Recognition of a fungal WGR domain-containing protein by a nanobody

The starting design is a 126-residue nanobody that sits against a largely helical patch of a WGR domain-containing protein from Agaricales. Its structures and every shift in binding described here come from computation, not experiment.

Target, possibly one domain of the protein: MSSTKRSTKSGPKSRYQIIKDGWGSRTNFQYSYGLKMTPEDIEEGNRILEAFEEQEKLEWEEANKNK

Starting nanobody: QVQLVESGGGLVQAGGSLRLSCAASGRHFHAIMKGWFRQAPGKEREIVGAIRLYLDERYYADSVRGRVTISRDYAQNTVYLQMNSLKPEDTAVYYCAAARRRSGDGSYFEGSVDYWGQGTQVTVSS

Here is the predicted structure of the unmutated complex.
């Protein structure tokens, strides 16, 4: 018997997956917003990623809302 | 495709208040800055104020400082301009603006704007 999961989501995308899917690397993510890899700009980048993570969570919850 | 939509404009008496809203359409719209500009008849468009969305840092032009406040609603991806103590000289079309990246010089928001709204009229009667 196959135990392979069929196209189900195990949860919302992680920060790593968001970055990899959208930009490939943290450096590319930063540069797309005109941000550098300095501590201050990394903090701004983290705040942007938090917004992406919240959006992913909401989209995952909506997709799994059916009762 | 990103579209900015302003609302909340209208006619108000001097001394009154208005709250303008700017909503962004489009999935994953990720501006790093948003702000408000205005253009009165016969005048050049001027900045009213701006916000660095993710650092929550705000700038206001001297002509409106102390009378306006920019705020945001994270859940709805909406930015607001609260205007108080309105004067007839505040009469203008107000535009929402957004930038996806900081410019090469890093300091001048108008030069960085990627998206403009259509504008909403604010008229302040005496």
């Amino acid at each position: 018997m196959s135990s392979t999961k069929r196209s189900t989501k195990s949860g919302p995308k992680s920060r790593y997956q968001i970055i990899k899917d959208g930009w490939g690397s943290r450096t590319n993510f930063q540069y797309s917003y005109g941000l550098k890899m300095t501590p201050e700009d990394i903090e701004e980048g983290n705040r942007i990623l938090e917004a992406f993570e919240e959006q992913e969570k909401l989209e995952w919850e909506e997709a799994n809302k059916n009762k | 495709q990103v579209q900015l939509v302003e609302s909340g404009g209208g006619l108000v008496q001097a001394g009154g208040s208005l709250r303008l809203s700017c909503a962004a359409s489009g999935r994953h719209f990720h501006a790093i800055m948003k702000g408000w500009f205005r253009q009165a008849p016969g005048k050049e468009r001027e900045i009213v104020g701006a916000i660095r969305l993710y650092l929550d840092e705000r700038y206001y032009a001297d002509s409106v400082r102390g009378r306006v406040t920019i705020s945001r609603d994270y859940a709805q991806n909406t930015v607001y301009l609260q205007m108080n103590s309105l004067k007839p000289e505040d009469t203008a079309v107000y535009y929402c603006a957004a930038a996806r990246r900081r410019s090469g010089d890093g300091s001048y928001f108008e030069g960085s704007v990627d998206y403009w709204g259509q504008g909403t009229q604010v008229t302040v009667s005496s």

Residues are numbered sequentially along each chain, not by an antibody scheme. In the binder's CDR1, H30 rests against target Y33 and F52, and I32 against Y33, L35 and E44. In CDR2, R52 forms a salt bridge with target E44, L55 touches the same glutamate, and Y54 lies along helical R47, I48 and A51. In CDR3, R101 hydrogen-bonds to the backbone of target S32 and leans on Y33, while R102 pairs its backbone with that of Y33 and forms salt bridges with D41 and E44. All substitutions are in the binder, and each mutant is made from and compared with the baseline, the best design so far.

The binder is first altered by H30Y and R102Y, and its predicted grip is greatly loosened. The mutant has no reliable placement on the target. Tyrosine cannot reproduce the salt bridges from R102 to target D41 and E44, a plausible cause, although the larger ring at position 30 may contribute.

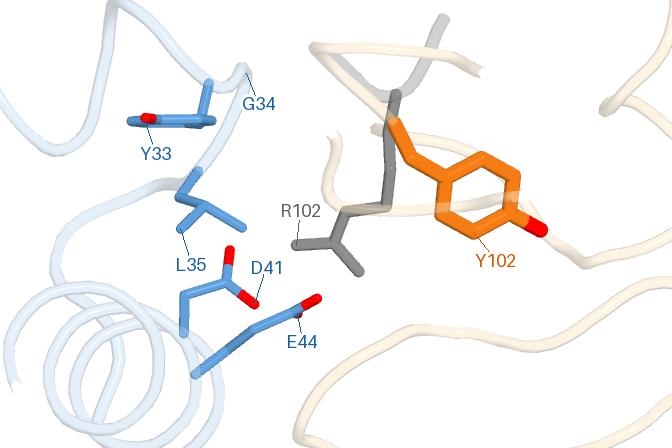
R102Y overlaid on the earlier pose near target Y33, D41 and E44, with the old side chain gray, the new orange and target residues blue. Here and below, any dashes link polar atoms that lie close in one sampled model; the text counts only contacts that most of the models share.

Predicted binding under H30D and Y54W is improved. D30 gives up the histidine's contacts with target Y33 and F52, while W54 offers R47, I48 and A51 a broader ring than tyrosine did. Binder F29 now meets A51 and F52 and bonds through its backbone to Y33, though R101 loses its bond to S32. Better nonpolar coverage of the helix may explain the gain. Both substitutions enter the baseline.

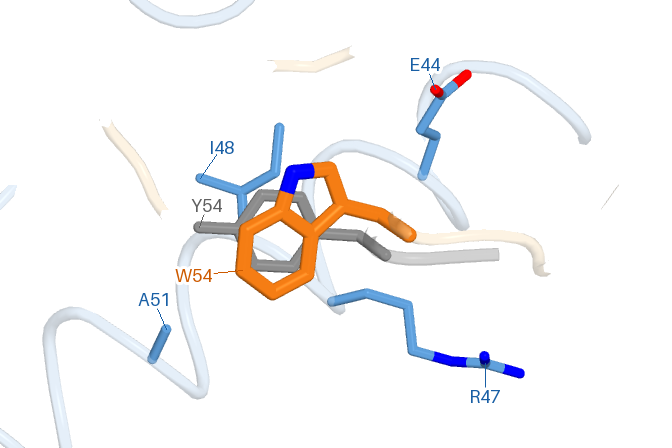
Y54W beside target R47, I48 and A51.

The mutant with F29S, L55F, R100I and R101Q is expected to engage the target far less strongly than the baseline. No convincing complex emerges. Serine removes the ring that covered target A51, F52 and Q55, and glutamine shortens the side chain at 101, which now bonds to the backbone of target Y31 in the baseline. Either loss could matter.

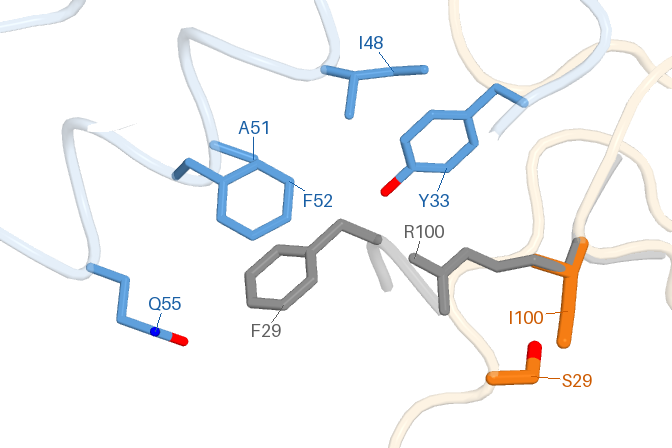
F29S and R100I overlaid on the earlier pose near target Y33, A51 and F52.

Modelled binding after R27N, I32F, R52D and R100Q is far worse, and the pose is uncertain. R52D puts a negative charge where arginine paired with target E44, which should be repulsive. Phenylalanine may also crowd the space that I32 fills among target Y33, L35, E44 and I48.

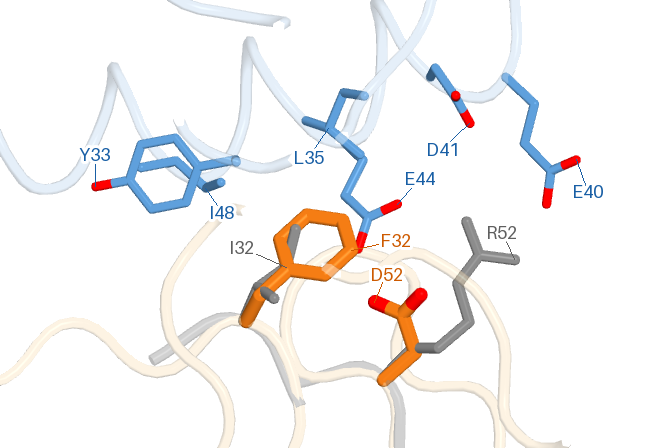
I32F and R52D overlaid on the earlier pose near target Y33, L35 and E44.

With R27T, I32M, R100W and R101I, the computed grip is much loosened. The binder adopts a different pose, in which W100 reaches target Y33, I48 and F52 and I101 makes a backbone hydrogen bond to Y33. M32, however, has none of the isoleucine's contacts, and the bond to target Y31 is gone. The new hydrophobic contacts apparently do not repay these losses.

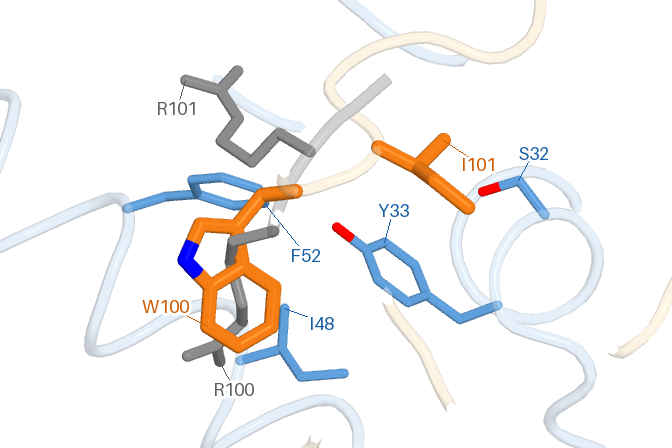
R101I and R100W near target Y33, I48 and F52, with the old binder overlaid on the new pose.

Under I32L and W54R, predicted binding is severely impaired, leaving no dependable pose. Arginine replaces a broad aromatic surface with a positive charge beside target R47. Leucine keeps the volume of I32 but moves its branch, which may fit less well between target Y33 and L35.

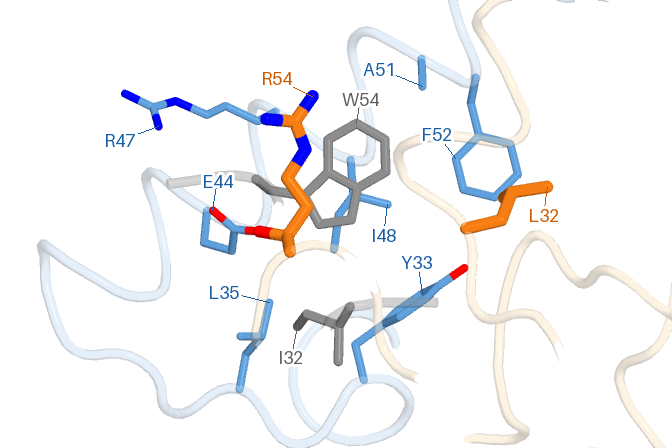
W54R and I32L near target Y33, L35, R47 and I48.

The L55R and R100E mutant is predicted to engage the target far more weakly, with no well-defined placement. L55 touched target E43 and E44, so arginine might seem a natural partner, and the contacts do not explain the result. Replacing R100, which lay against target Y33, with an acid may be unfavorable near this acidic site.

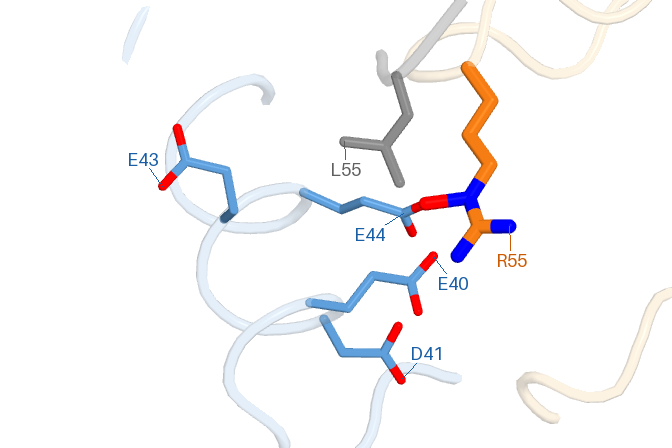
L55R near target E40, E43 and E44.

Computed binding after I32V, W54Y, E57G and G104D is about on par with the baseline. V32 keeps target Y33 and I48 but loses L35 and E44, and Y54 covers the same helical residues as tryptophan. D104 gains a salt bridge with target K36, while binder F29 loses its hold on Y33, A51 and F52. Gains and losses may cancel, and the baseline stays.

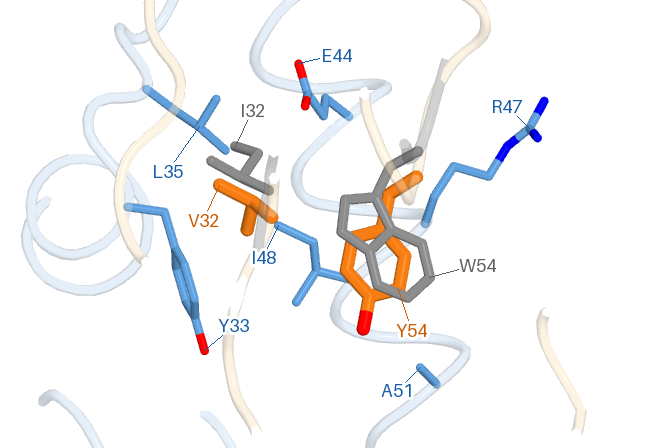
W54Y and I32V near target Y33, R47, I48 and A51.

The binder is next altered by L55F and R101K, and its predicted grip is loosened. F55 touches target E40 and E44 in place of E43 and E44. K101 still lies along target S32, Y33 and G34 but lacks the hydrogen bond to the Y31 backbone. This suggests that the reach and hydrogen-bonding geometry of arginine matter beyond its charge.

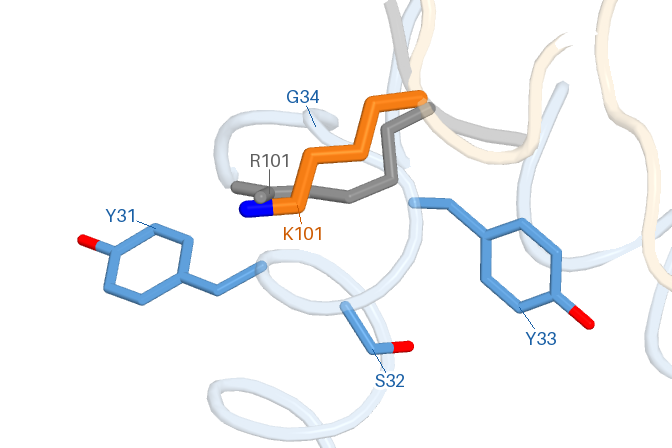
R101K beside target Y31, S32, Y33 and G34.

Modelled binding under I32L, L55S, E57D and R102V is heavily impaired, and no credible pose is found. Valine cannot form the salt bridges to target D41 and E44, and serine offers little surface to E43 and E44. Losing so much around one acidic patch probably matters more than exchanging acids at 57, which had no lasting contact.

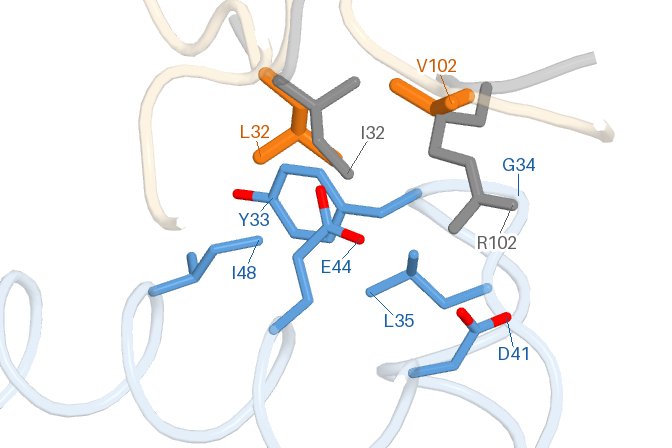
I32L and R102V overlaid on the earlier pose near target Y33, D41 and E44.

The F29L and A31L mutant is expected to engage the target more strongly than the baseline. L29 preserves the backbone bond to target Y33 and the contacts with A51 and F52, while L31 just grazes Y33. Leucine may fit the helix more comfortably than a rigid ring, but the contacts change too little to establish a cause. Both substitutions are carried forward.

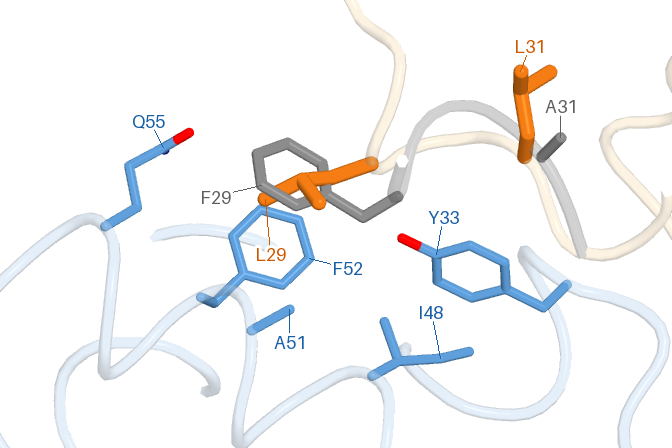
F29L and A31L near target Y33, A51 and F52.

Predicted binding after L55I, E57G, R100K and G104E is better than that of the baseline. I55 touches target E44 as leucine did, K100 only brushes S32 and Y33, and G57 and E104 have no persistent partner. Binder R102 regains a contact with target L35, hinting at a small adjustment of CDR3, but the gain cannot be assigned to one substitution. All four are kept.

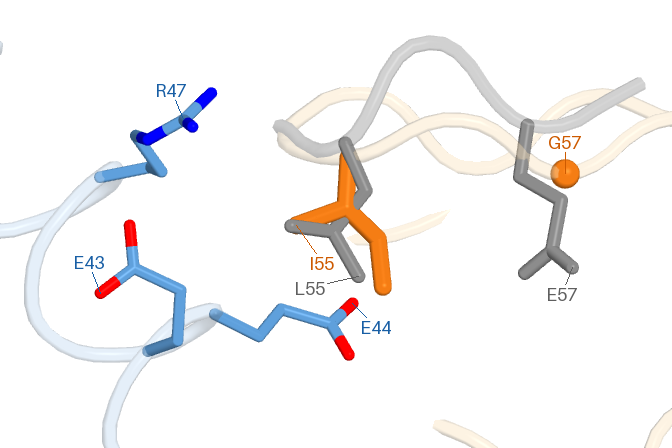
L55I and E57G near target E43, E44 and R47.

With L29F, W54N, I55R and F109Y, the modelled grip is greatly loosened. The pose shifts, leaving N54 without a partner and F29 only grazing target I48. R55 finds salt bridges with target E56 and E59 but also approaches the like charge of K13. A small polar residue at 54 probably cannot hold CDR2 against the helix.

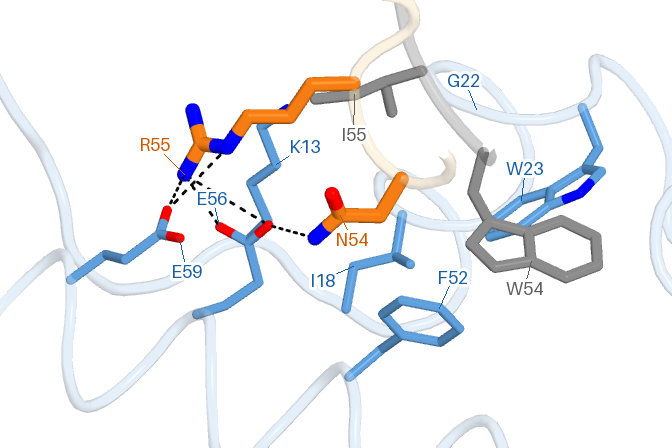
W54N and I55R near target K13, E56 and E59, with the old binder overlaid on the new pose.

Computed binding under H28T and I32V is roughly preserved. Position 28 stays clear of the target, and V32 retains Y33 while losing L35 and E44. Binder I55 picks up target E43, and R101 loses its bond to Y31, so that bond is evidently not indispensable. Valine appears tolerable at 32, but the baseline is unchanged.

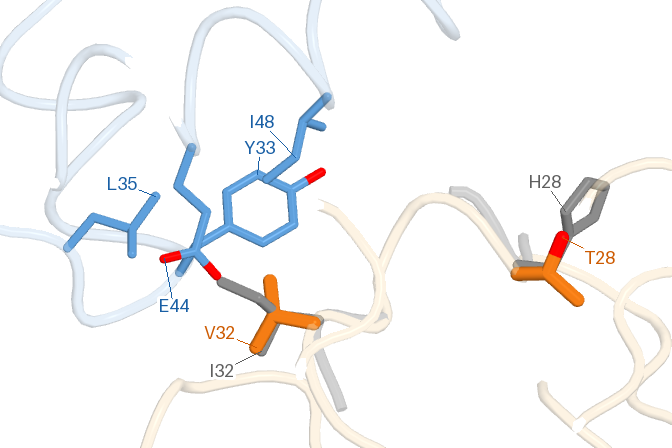
I32V and H28T near target Y33, L35 and E44.

The mutant with L29F, I55Y, R101M and R102G is predicted to engage the target far less strongly, with no trustworthy pose. Both CDR3 arginines disappear together. Methionine cannot donate a side-chain hydrogen bond to target Y31, and glycine forfeits the salt bridges to D41 and E44 while probably making the loop more flexible.

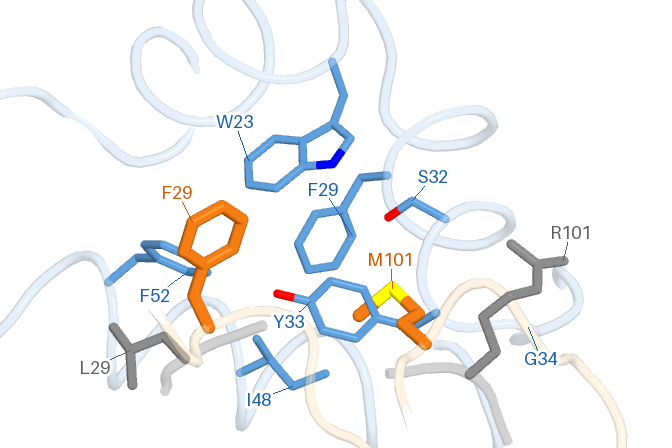
L29F and R101M overlaid on the earlier pose near target S32, Y33 and F52.

Expected binding after L31H and R101L is far worse than that of the baseline. H31 loses only a marginal contact with target Y33. L101 still touches Y33 but gives up both S32 and the bond to Y31, making it the likelier cause: a short nonpolar side chain is a poor partner for exposed backbone.

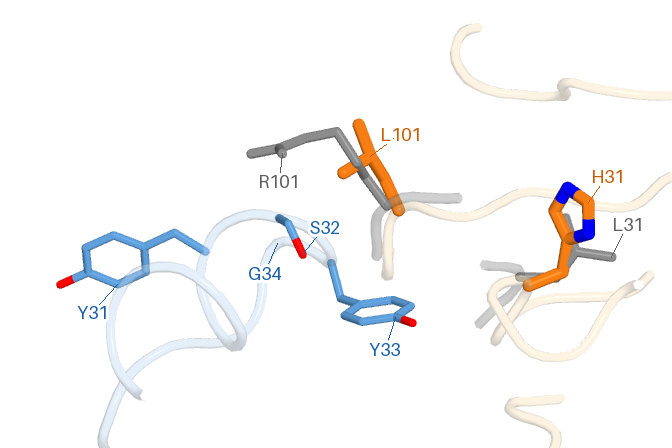
R101L and L31H near target Y31, S32 and Y33.

When the binder is altered by L29F, I55L, R101K and R102Y, its predicted grip is much loosened. Y102 keeps the backbone pairing with target Y33 and the contact with L35 but loses both salt bridges, so backbone pairing alone seems insufficient. F29 and K101 each lose a hydrogen bond, and binder W54 leaves target I48 and A51. New contacts from binder D30, I32 and L55 do not appear to compensate.

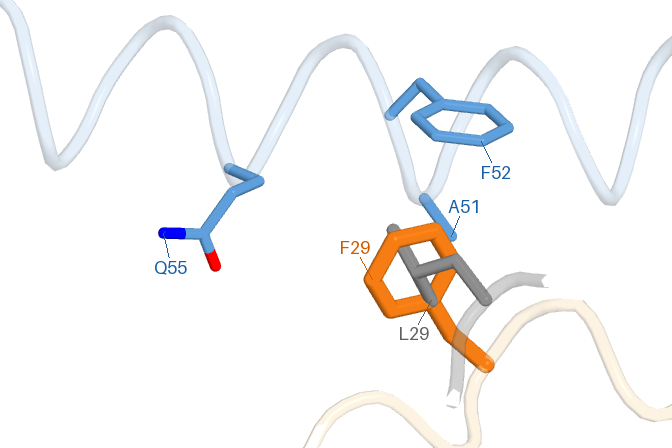
L29F beside target A51, F52 and Q55.

Predicted binding under L29F, I32V, I55R and A99L is severely impaired, and the placement is unresolved. F29 and V32 have each been tolerated before, which casts suspicion on the charge at 55 beside target E44, the added bulk at 99, which had no lasting target contact, or the combination. The contacts cannot decide among them.

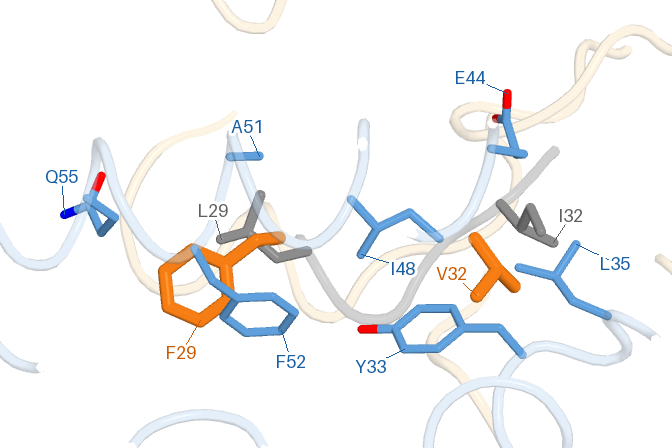
L29F and I32V near target Y33, L35, A51 and F52.

The best design overall is the twelfth mutant, which carries F29L, H30D, A31L, Y54W, L55I, E57G, R100K and G104E. It has a confidently modelled interface and is predicted to bind far better than the start.

Final nanobody: QVQLVESGGGLVQAGGSLRLSCAASGRHLDLIMKGWFRQAPGKEREIVGAIRLWIDGRYYADSVRGRVTISRDYAQNTVYLQMNSLKPEDTAVYYCAAAKRRSEDGSYFEGSVDYWGQGTQVTVSS

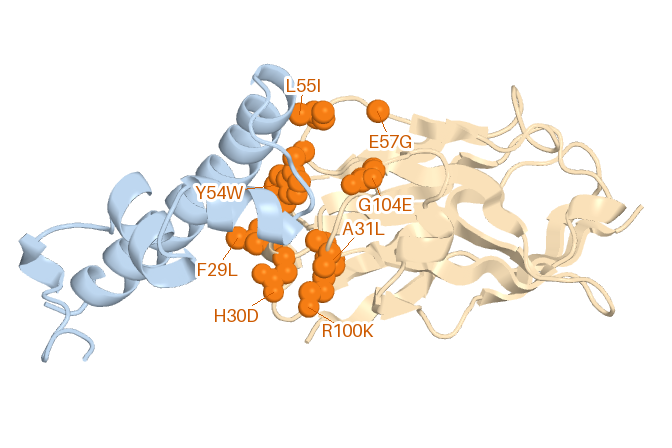
The final complex, with the target pale blue, the binder pale orange and side chains that differ from the start as orange spheres.

The predictions favor a binder that combines positive charge at the target's acidic patch with nonpolar cover of the adjoining helix. Binder R52 and R102 pair with target E44, and R102 also with D41, while R101 follows the backbone around Y31 to Y33. Arginine is preferred at all three: every mutant replacing one fares worse, though always with other substitutions present.

On the nonpolar side, the predictions favor an aromatic residue at binder position 54, tryptophan or possibly tyrosine, against target R47, I48 and A51. Position 29 suits leucine against A51, F52 and Q55, with its backbone bonded to Y33. Position 32 suits a beta-branched isoleucine or valine beside Y33, and position 55 an isoleucine or leucine against E44. The changes to avoid are polar replacements at 29 and 54, longer or differently branched residues at 32, and aromatics or arginine at 55, despite the acids nearby.